The target was the choline-binding protein of Ligilactobacillus salivarius.

Target sequence: MLYGWQNIDGKVYYFDKVTGKMTVGQKNIGGNWYLFDSKGAMQRDFQYIANQSKTDYYNKDGWMLYGYQLINGKKYYFNTIAGAKE

Starting minibinder sequence: GNNEEDRITVAELRAAMLRVAKRRKAEGKPSAGLIAAAAKLKKVKKAKVKTLLFTPRPNKPGKLTLTLDSGEEYDFDASPAEAEALIRELQ

Structure prediction before any mutation:
Amino acid sequence: MLYGWQNIDGKVYYFDKVTGKMTVGQKNIGGNWYLFDSKGAMQRDFQYIANQSKTDYYNKDGWMLYGYQLINGKKYYFNTIAGAKE
Amino acid sequence: GNNEEDRITVAELRAAMLRVAKRRKAEGKPSAGLIAAAAKLKKVKKAKVKTLLFTPRPNKPGKLTLTLDSGEEYDFDASPAEAEALIRELQ
């Protein structure tokens, strides 16, 4: 069983530290919100969250960001985190 | 709109840091974070800015993370107010 943070073939995963269950979807870990796809891989950059009809941004460490950000020459404002509404 | 030619240079970012810091100092607002950031960027003038990200942190100064088109990264301490003022200054 794998537990906690794992890097496997360049992809990042999180397994529950007690059960070893792979994390899928949005999860708060250590005070930061992350997104994992259906195969458990941590996501980065702009991500469309279909059940919330919004786009979020995750930095290179996988953290959902808030407030004003400059990305690829454009200014963005990210108002809320998806997990805070669920 | 993520065309590389729309990106600002580090020199332009540094100039914006100094303009915002000067305005904030004149208004009696904290500006030291942006002044220190501009000083660290003196020798990187021609590179292009890919991203400038702000991460607020509990019990620590907030962090501005600059990523260049080369992939090179720089971190600076800044208050949330300094970071907001800087990013709003940029076009």
């Amino acid at each position: 069983m794998l537990y906690g943070w794992q890097n496997i073939d360049g992809k990042v995963y999180y397994f529950d530290k007690v059960t070893g269950k792979m994390t899928v979807g949005q999860k708060n870990i250590g005070g930061n919100w992350y997104l994992f796809d259906s195969k458990g891989a941590m996501q980065r950059d702009f991500q469309y969250i279909a059940n919330q009809s919004k786009t979020d941004y995750y930095n290179k460490d996988g953290w959902m960001l808030y407030g004003y950000q400059l990305i690829n020459g454009k200014k963005y404002y990210f108002n809320t985190i998806a997990g805070a509404k669920e | 709109g993520n065309n590389e030619e729309d990106r600002i240079t580090v020199a332009e970012l540094r100039a914006a840091m100094l303009r915002v810091a000067k305005r904030r100092k004149a208004e009696g607002k904290p500006s030291a974070g942006l002044i220190a950031a501009a000083a660290k960027l003196k020798k990187v003038k021609k590179a292009k800015v890919k991203t400038l990200l702000f991460t607020p942190r509990p019990n620590k100064p907030g962090k501005l993370t600059l990523t260049l088109d080369s992939g090179e990264e720089y971190d600076f301490d800044a208050s949330p107010a300094e970071a907001e003022a800087l990013i709003r200054e940029l076009q």

All structures and binding effects described here were predicted by computation, and none was measured in an experiment.

## Candidate 1: positions 53, 84 and 88

The first candidate combined L to W at position 53, E to V at position 84 and R to V at position 88, and predicted affinity fell sharply. On the binder's first strand, L53 had nestled among target Y57, L65, Q69 and I71. On its third helix, E84 and R88 had rested against target Y68, with R88 also making a backbone hydrogen bond to target K75. The variant could not be placed reliably, and no single mutation could be blamed. The starting design remained the current lead.

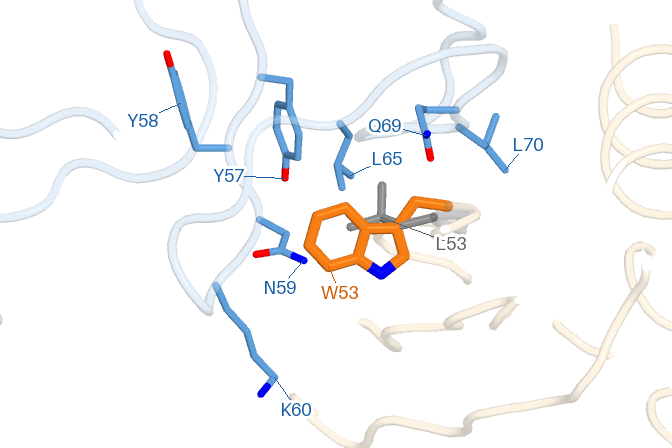
L to W at position 53, overlaid on the earlier pose, with the old side chain gray, the new one orange and target residues including Y57, L65 and Q69 blue. Only one of the repeated predictions is pictured each time, with dashes for its possible hydrogen bonds; some don't hold up in repeat predictions, and the text doesn't count them.

## Candidate 2: position 52

My read on L to F at position 52 was a loss in predicted affinity. Binder L52 had hydrogen bonded to target L70, backbone to backbone, while also packing against it. With F, no convincing binding mode emerged. Since F is also hydrophobic, I suspected its size or shape.

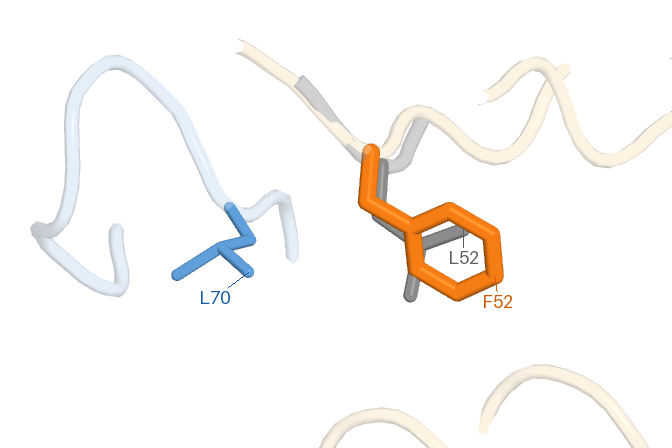
L to F at position 52, beside target L70.

## Candidate 3: positions 50, 52 and 84

With K to P at position 50, L to Y at position 52 and E to K at position 84, computed binding came out far weaker than for the current lead. Binder K50 had shared a main-chain hydrogen bond with target N72. Proline lacks an amide hydrogen and suits strands poorly, so it may have disrupted that pairing, but the complex was too uncertain to separate the three effects.

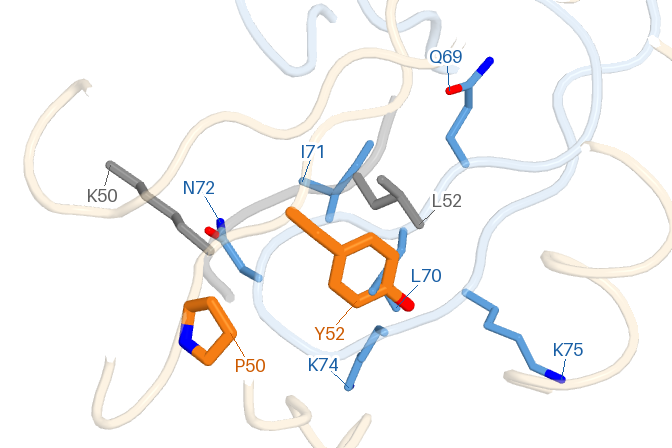
L to Y at position 52 and K to P at position 50, overlaid on the earlier pose near target L70, I71 and N72.

## Candidate 4: positions 7, 53 and 90

A variant with R to V at position 7, L to M at position 53 and L to E at position 90 was set against the current lead, and its modelled binding was inferior. Binder R7 had hydrogen bonded to target N72, which a valine side chain cannot do, and binder L90 had made a backbone hydrogen bond to target K75. Without a dependable placement, I could not tell which change mattered.

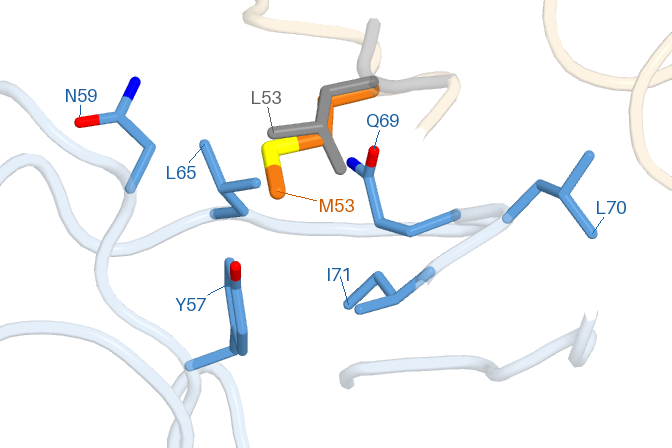
L to M at position 53, among target Y57, L65, Q69 and I71.

## Candidate 5: position 53

Placed in the current lead, L to F at position 53 shifted predicted binding very unfavorably. The binder no longer settled into a well-defined position. The patch formed by target Y57, L65, Q69 and I71 had accommodated leucine, and a rigid ring probably fitted it badly, as the larger tryptophan may have earlier.

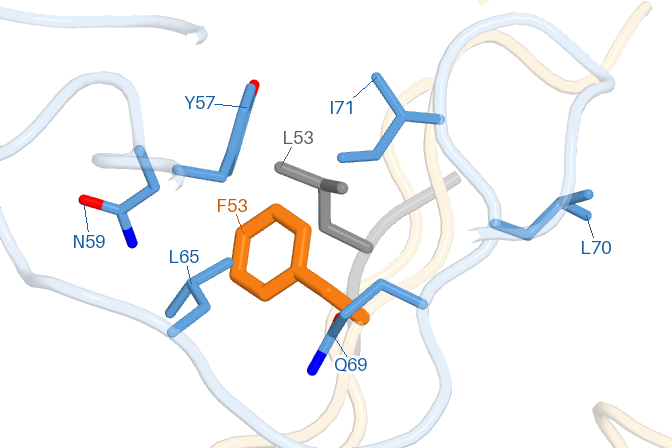
L to F at position 53, facing target Y57, L65, Q69 and I71.

## Candidate 6: positions 7, 24 and 84

Together, R to K at position 7, R to M at position 24 and E to D at position 84 weakened modelled binding. Binder R24, on the first helix, had made no consistent contact. The other two mutations kept their charges but shortened side chains that had reached target N72 and Y68. Reach may have mattered, though there was no trustworthy complex to check this against.

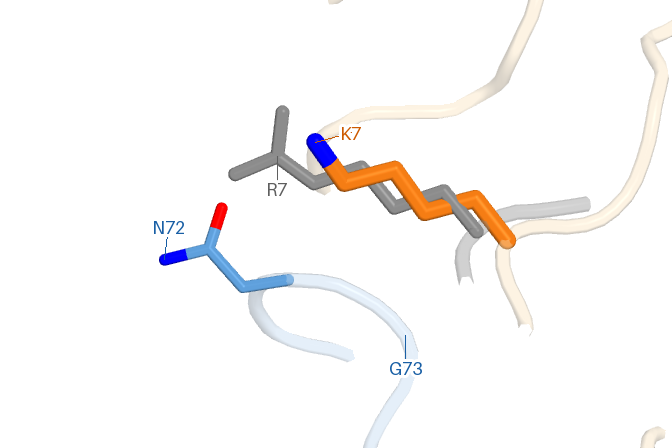
R to K at position 7, near target N72 and G73.

## Candidate 7: position 52

For L to Q at position 52, predicted affinity dropped steeply, and the binder's placement became uncertain. Glutamine can make the same backbone bonds as leucine, so the likelier problem was a polar amide replacing the hydrocarbon that had lain against target L70.

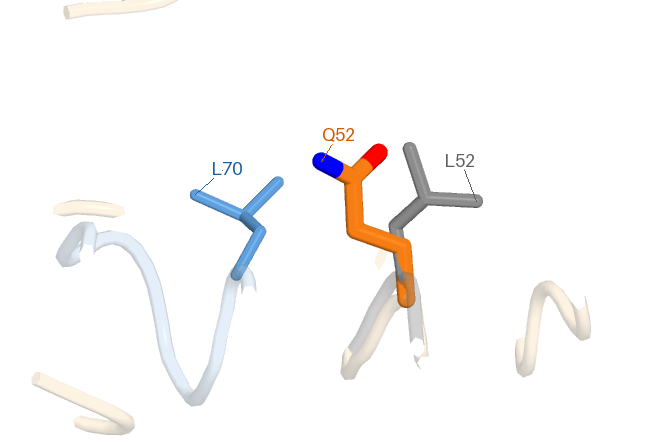
L to Q at position 52, overlaid on the earlier pose beside target L70.

## Candidate 8: position 73

I read E to Q at position 73 as making no real difference to expected affinity. On the binder's third strand, E73 had leaned on target K60 and formed a salt bridge with it. Q73 offered a hydrogen bond instead, suggesting that a neutral polar partner was enough. The mutation was not kept.

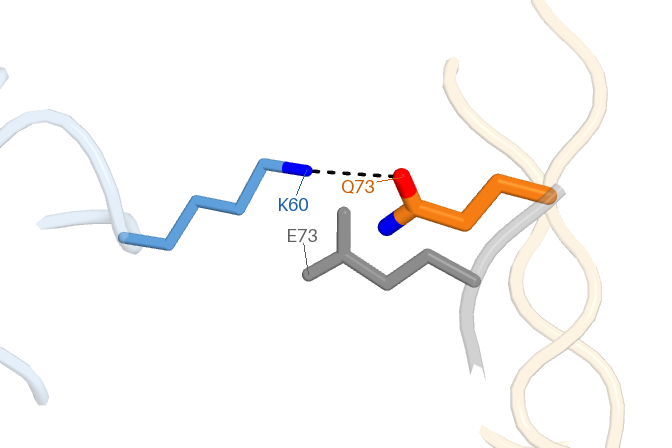
E to Q at position 73, beside target K60.

## Candidate 9: position 57

With R to K at position 57, computed binding came out about equal to that of the current lead. Neither residue held a lasting contact with the target from this binder loop, and the positive charge was preserved. The starting design stayed in place.

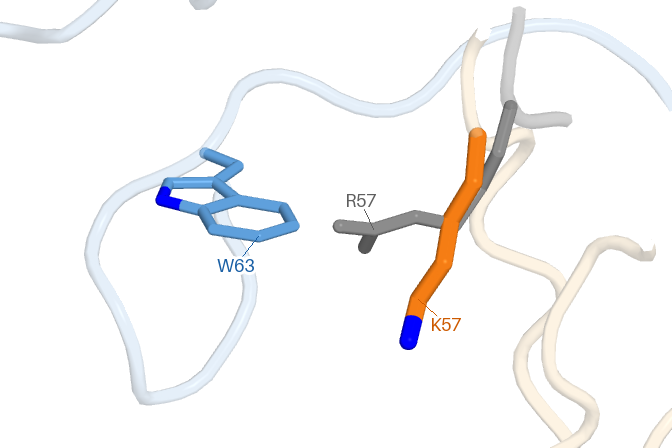
R to K at position 57, with target W63.

## Candidate 10: position 80

The variant with P to K at position 80 was superior to the current lead in predicted binding. Neither residue engaged the target directly, but farther along the third helix, binder R88 gained a hydrogen bond to target Y68. Removing the proline perhaps let the helix seat itself differently. This candidate became the current lead.

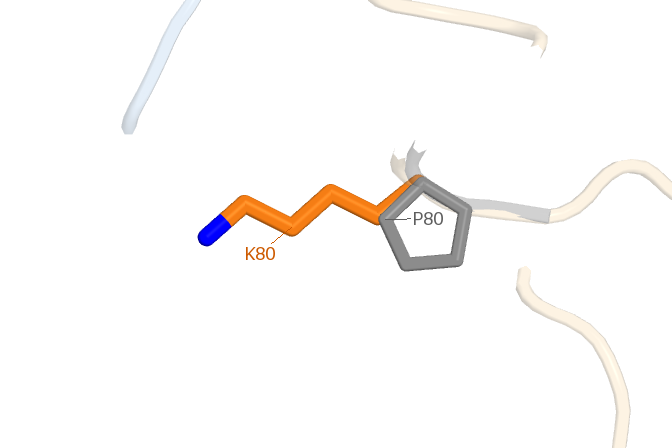
P to K at position 80, with no target residue close enough to draw.

## Candidate 11: position 56

Introducing P to A at position 56 shifted modelled binding unfavorably. This binder loop position had no persistent contact before or after. Elsewhere, binder E84 lost its packing against target Y68, while binder Q91 came to rest on target K75. A looser loop might have altered the overall fit, and the mutation was set aside.

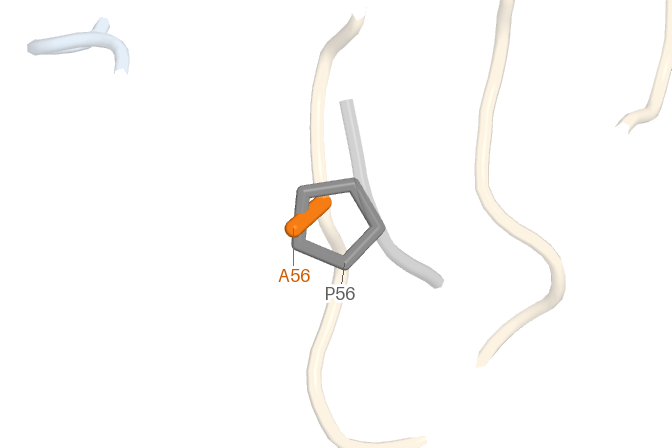
P to A at position 56, with no target residue within drawing range.

## Candidate 12: position 88

R to M at position 88 strengthened predicted binding. Binder M88 gave up the hydrogen bond to target Y68, but still lay against that residue and kept the backbone bond to target K75. I inferred that a nonpolar neighbor suited the tyrosine ring better than a charged one. The current lead now carried K80 and M88.

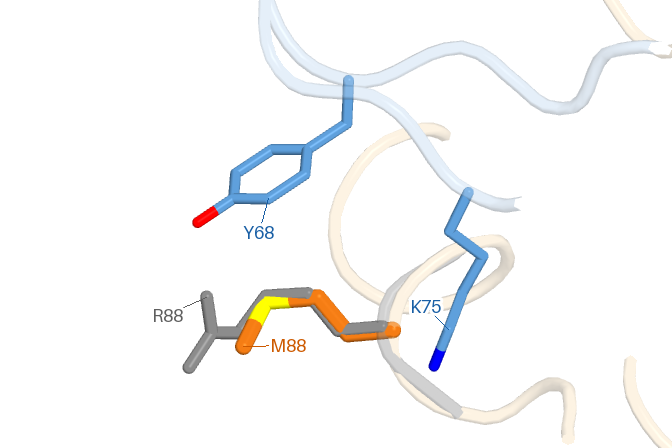
R to M at position 88, with target Y68 and K75.

## Candidate 13: position 73

For E to G at position 73, predicted affinity went down a long way. Packing against target K60 disappeared, as did the backbone bond from binder M88 to target K75. Since glutamine had been tolerated here, the cost probably came from losing the side chain or loosening the strand, rather than from losing the charge.

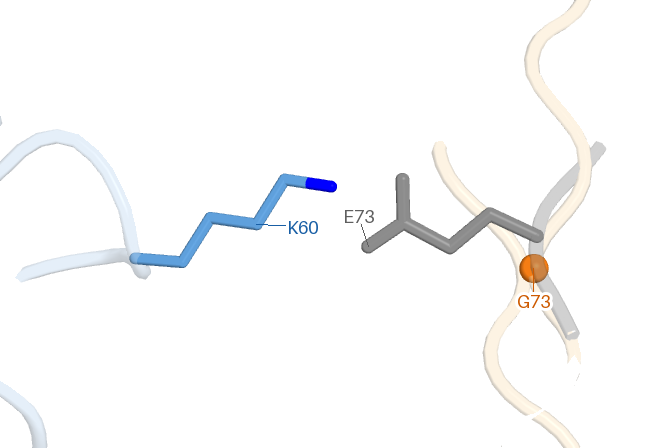
E to G at position 73, near target K60.

## Candidate 14: position 52

My read on L to E at position 52 was a large loss in computed affinity. No reliable bound arrangement remained. Burying a carboxylate against target L70 would be costly, which fitted the poor showing of polar glutamine at this position.

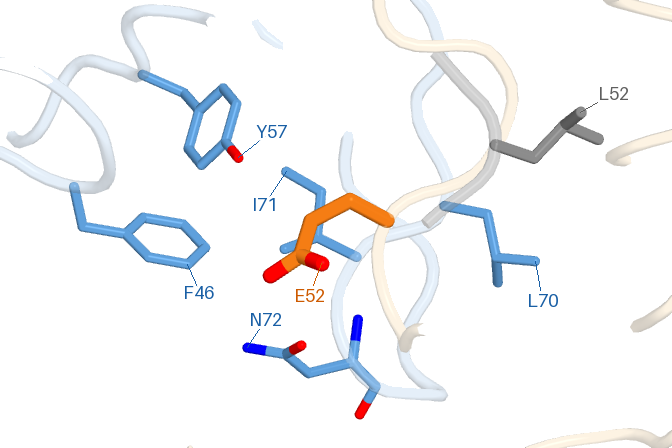
L to E at position 52, overlaid on the earlier pose with target residues including L70, I71 and N72.

## Candidate 15: position 52

With L to I at position 52, modelled binding came out weaker than for the current lead. Binder I52 kept both the backbone bond and the packing with target L70, and binder K50 even gained contacts with target N72 and G73. However, binder R7 lost its hydrogen bond to target N72, and binder E73 its packing on target K60. Branching next to the backbone may have nudged the strand at the expense of these outer contacts.

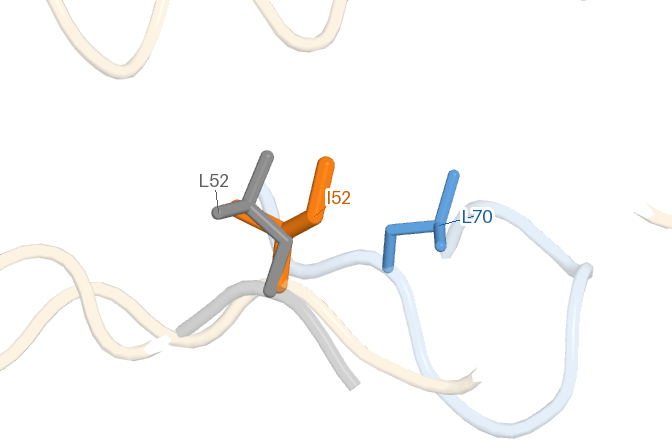
L to I at position 52, against target L70.

## Candidate 16: position 88

Set against the current lead, the variant with M to I at position 88 was indistinguishable in predicted binding. Isoleucine preserved the packing with target Y68 and the backbone bond to target K75, so this site seemed to accept more than one nonpolar shape. Binder M88 was retained.

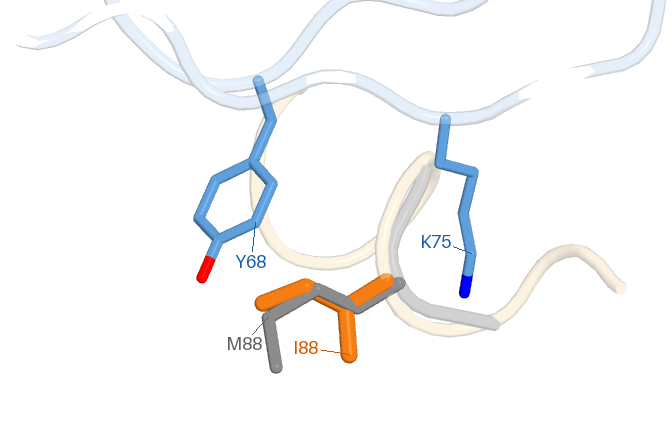
M to I at position 88, beside target Y68 and K75.

## Candidate 17: position 51

In the current lead, T to L at position 51 shifted computed binding markedly for the worse. Both residues touched target I71, but with leucine, binder M88 lost its backbone bond to target K75. Extra bulk may have pushed the partners out of alignment, although the contacts hardly explained so large a drop.

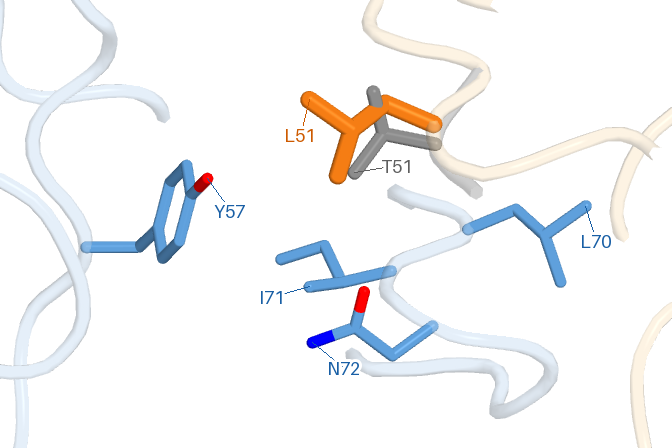
T to L at position 51, near target Y57, L70, I71 and N72.

## Candidate 18: positions 51, 56 and 58

The combination of T to S at position 51, P to A at position 56 and P to K at position 58 strengthened predicted binding. Binder S51 only grazed target L70, I71 and N72, and neither loop position made a stable contact. Meanwhile, binder K50 gained a main-chain hydrogen bond with target G73, and binder T55 reached target L65.

A smaller side chain and a freer loop may have let the strand lie closer. No one mutation could take the credit, and A56 had been unfavorable alone in an earlier background. All three passed into the current lead.

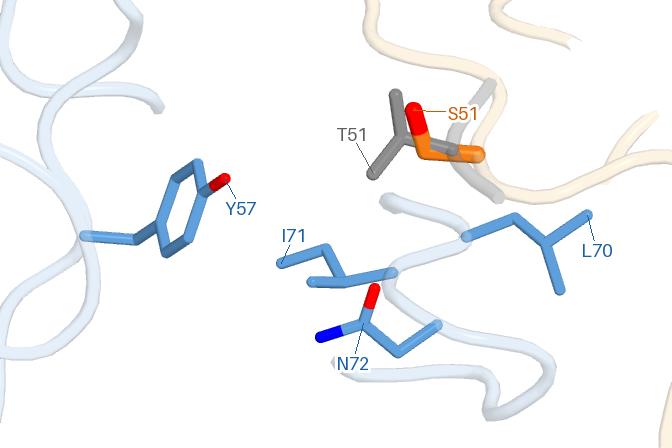
T to S at position 51, near target Y57, L70, I71 and N72.

## Candidate 19: positions 7, 52 and 90

For R to L at position 7, L to Y at position 52 and L to Y at position 90, predicted affinity fell heavily. The original residues had contacted target N72, L70 and K75, respectively, and the variant found no credible fit. Given the earlier result with phenylalanine, I suspected the ring at position 52, though its effect was not isolated. The current lead stood.

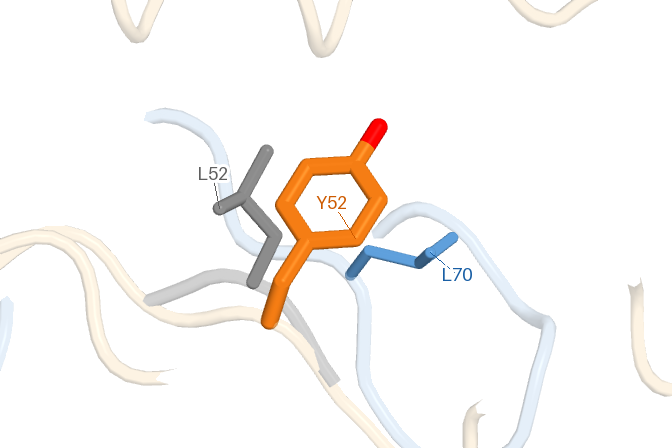
L to Y at position 52, beside target L70.

## The best design and what the target favored

Candidate 18 was the best overall, with a confidently modelled interface and far better predicted binding than the start. It carried T to S at position 51, P to A at position 56, P to K at positions 58 and 80, and R to M at position 88.

Final sequence: GNNEEDRITVAELRAAMLRVAKRRKAEGKPSAGLIAAAAKLKKVKKAKVKSLLFTARKNKPGKLTLTLDSGEEYDFDASKAEAEALIMELQ

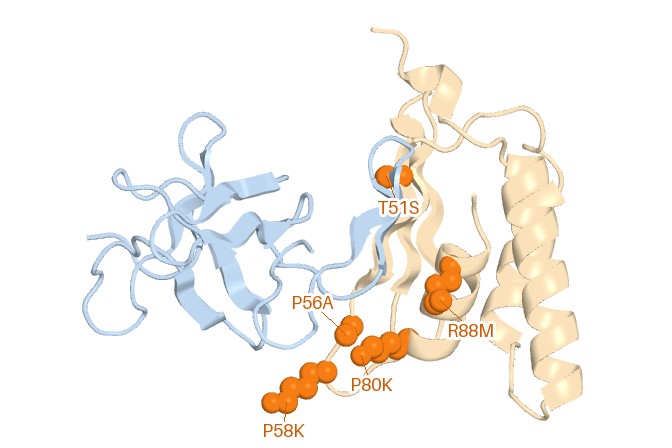
The whole final complex, with the target pale blue, the binder pale orange and side chains that differ from the start as orange spheres.

The predictions favored a binder strand whose backbone was hydrogen bonded along the target: binder K50 to target N72 and G73, binder L52 to target L70, and binder F54 to target Q69. Leucine was preferred at binder position 52, where aromatic, polar and charged replacements, and even isoleucine, all fared worse. Leucine also did best at binder position 53, against target Y57, L65 and I71, while binder T55 covered target W63 and L65. Binder position 51 suited a small residue such as serine or threonine.

Around that strand, the predictions favored glutamate or glutamine at binder position 73, facing target K60, and methionine or isoleucine at binder position 88, joining binder E84 and I87 against target Y68. Binder R7 and L90 added contacts with target N72 and K75, though neither was varied alone. Replacing prolines outside the contact surface could help, depending on position and context. The changes to avoid, by these predictions, were replacing either central leucine, adding bulk at position 51 and removing the side chain at position 73.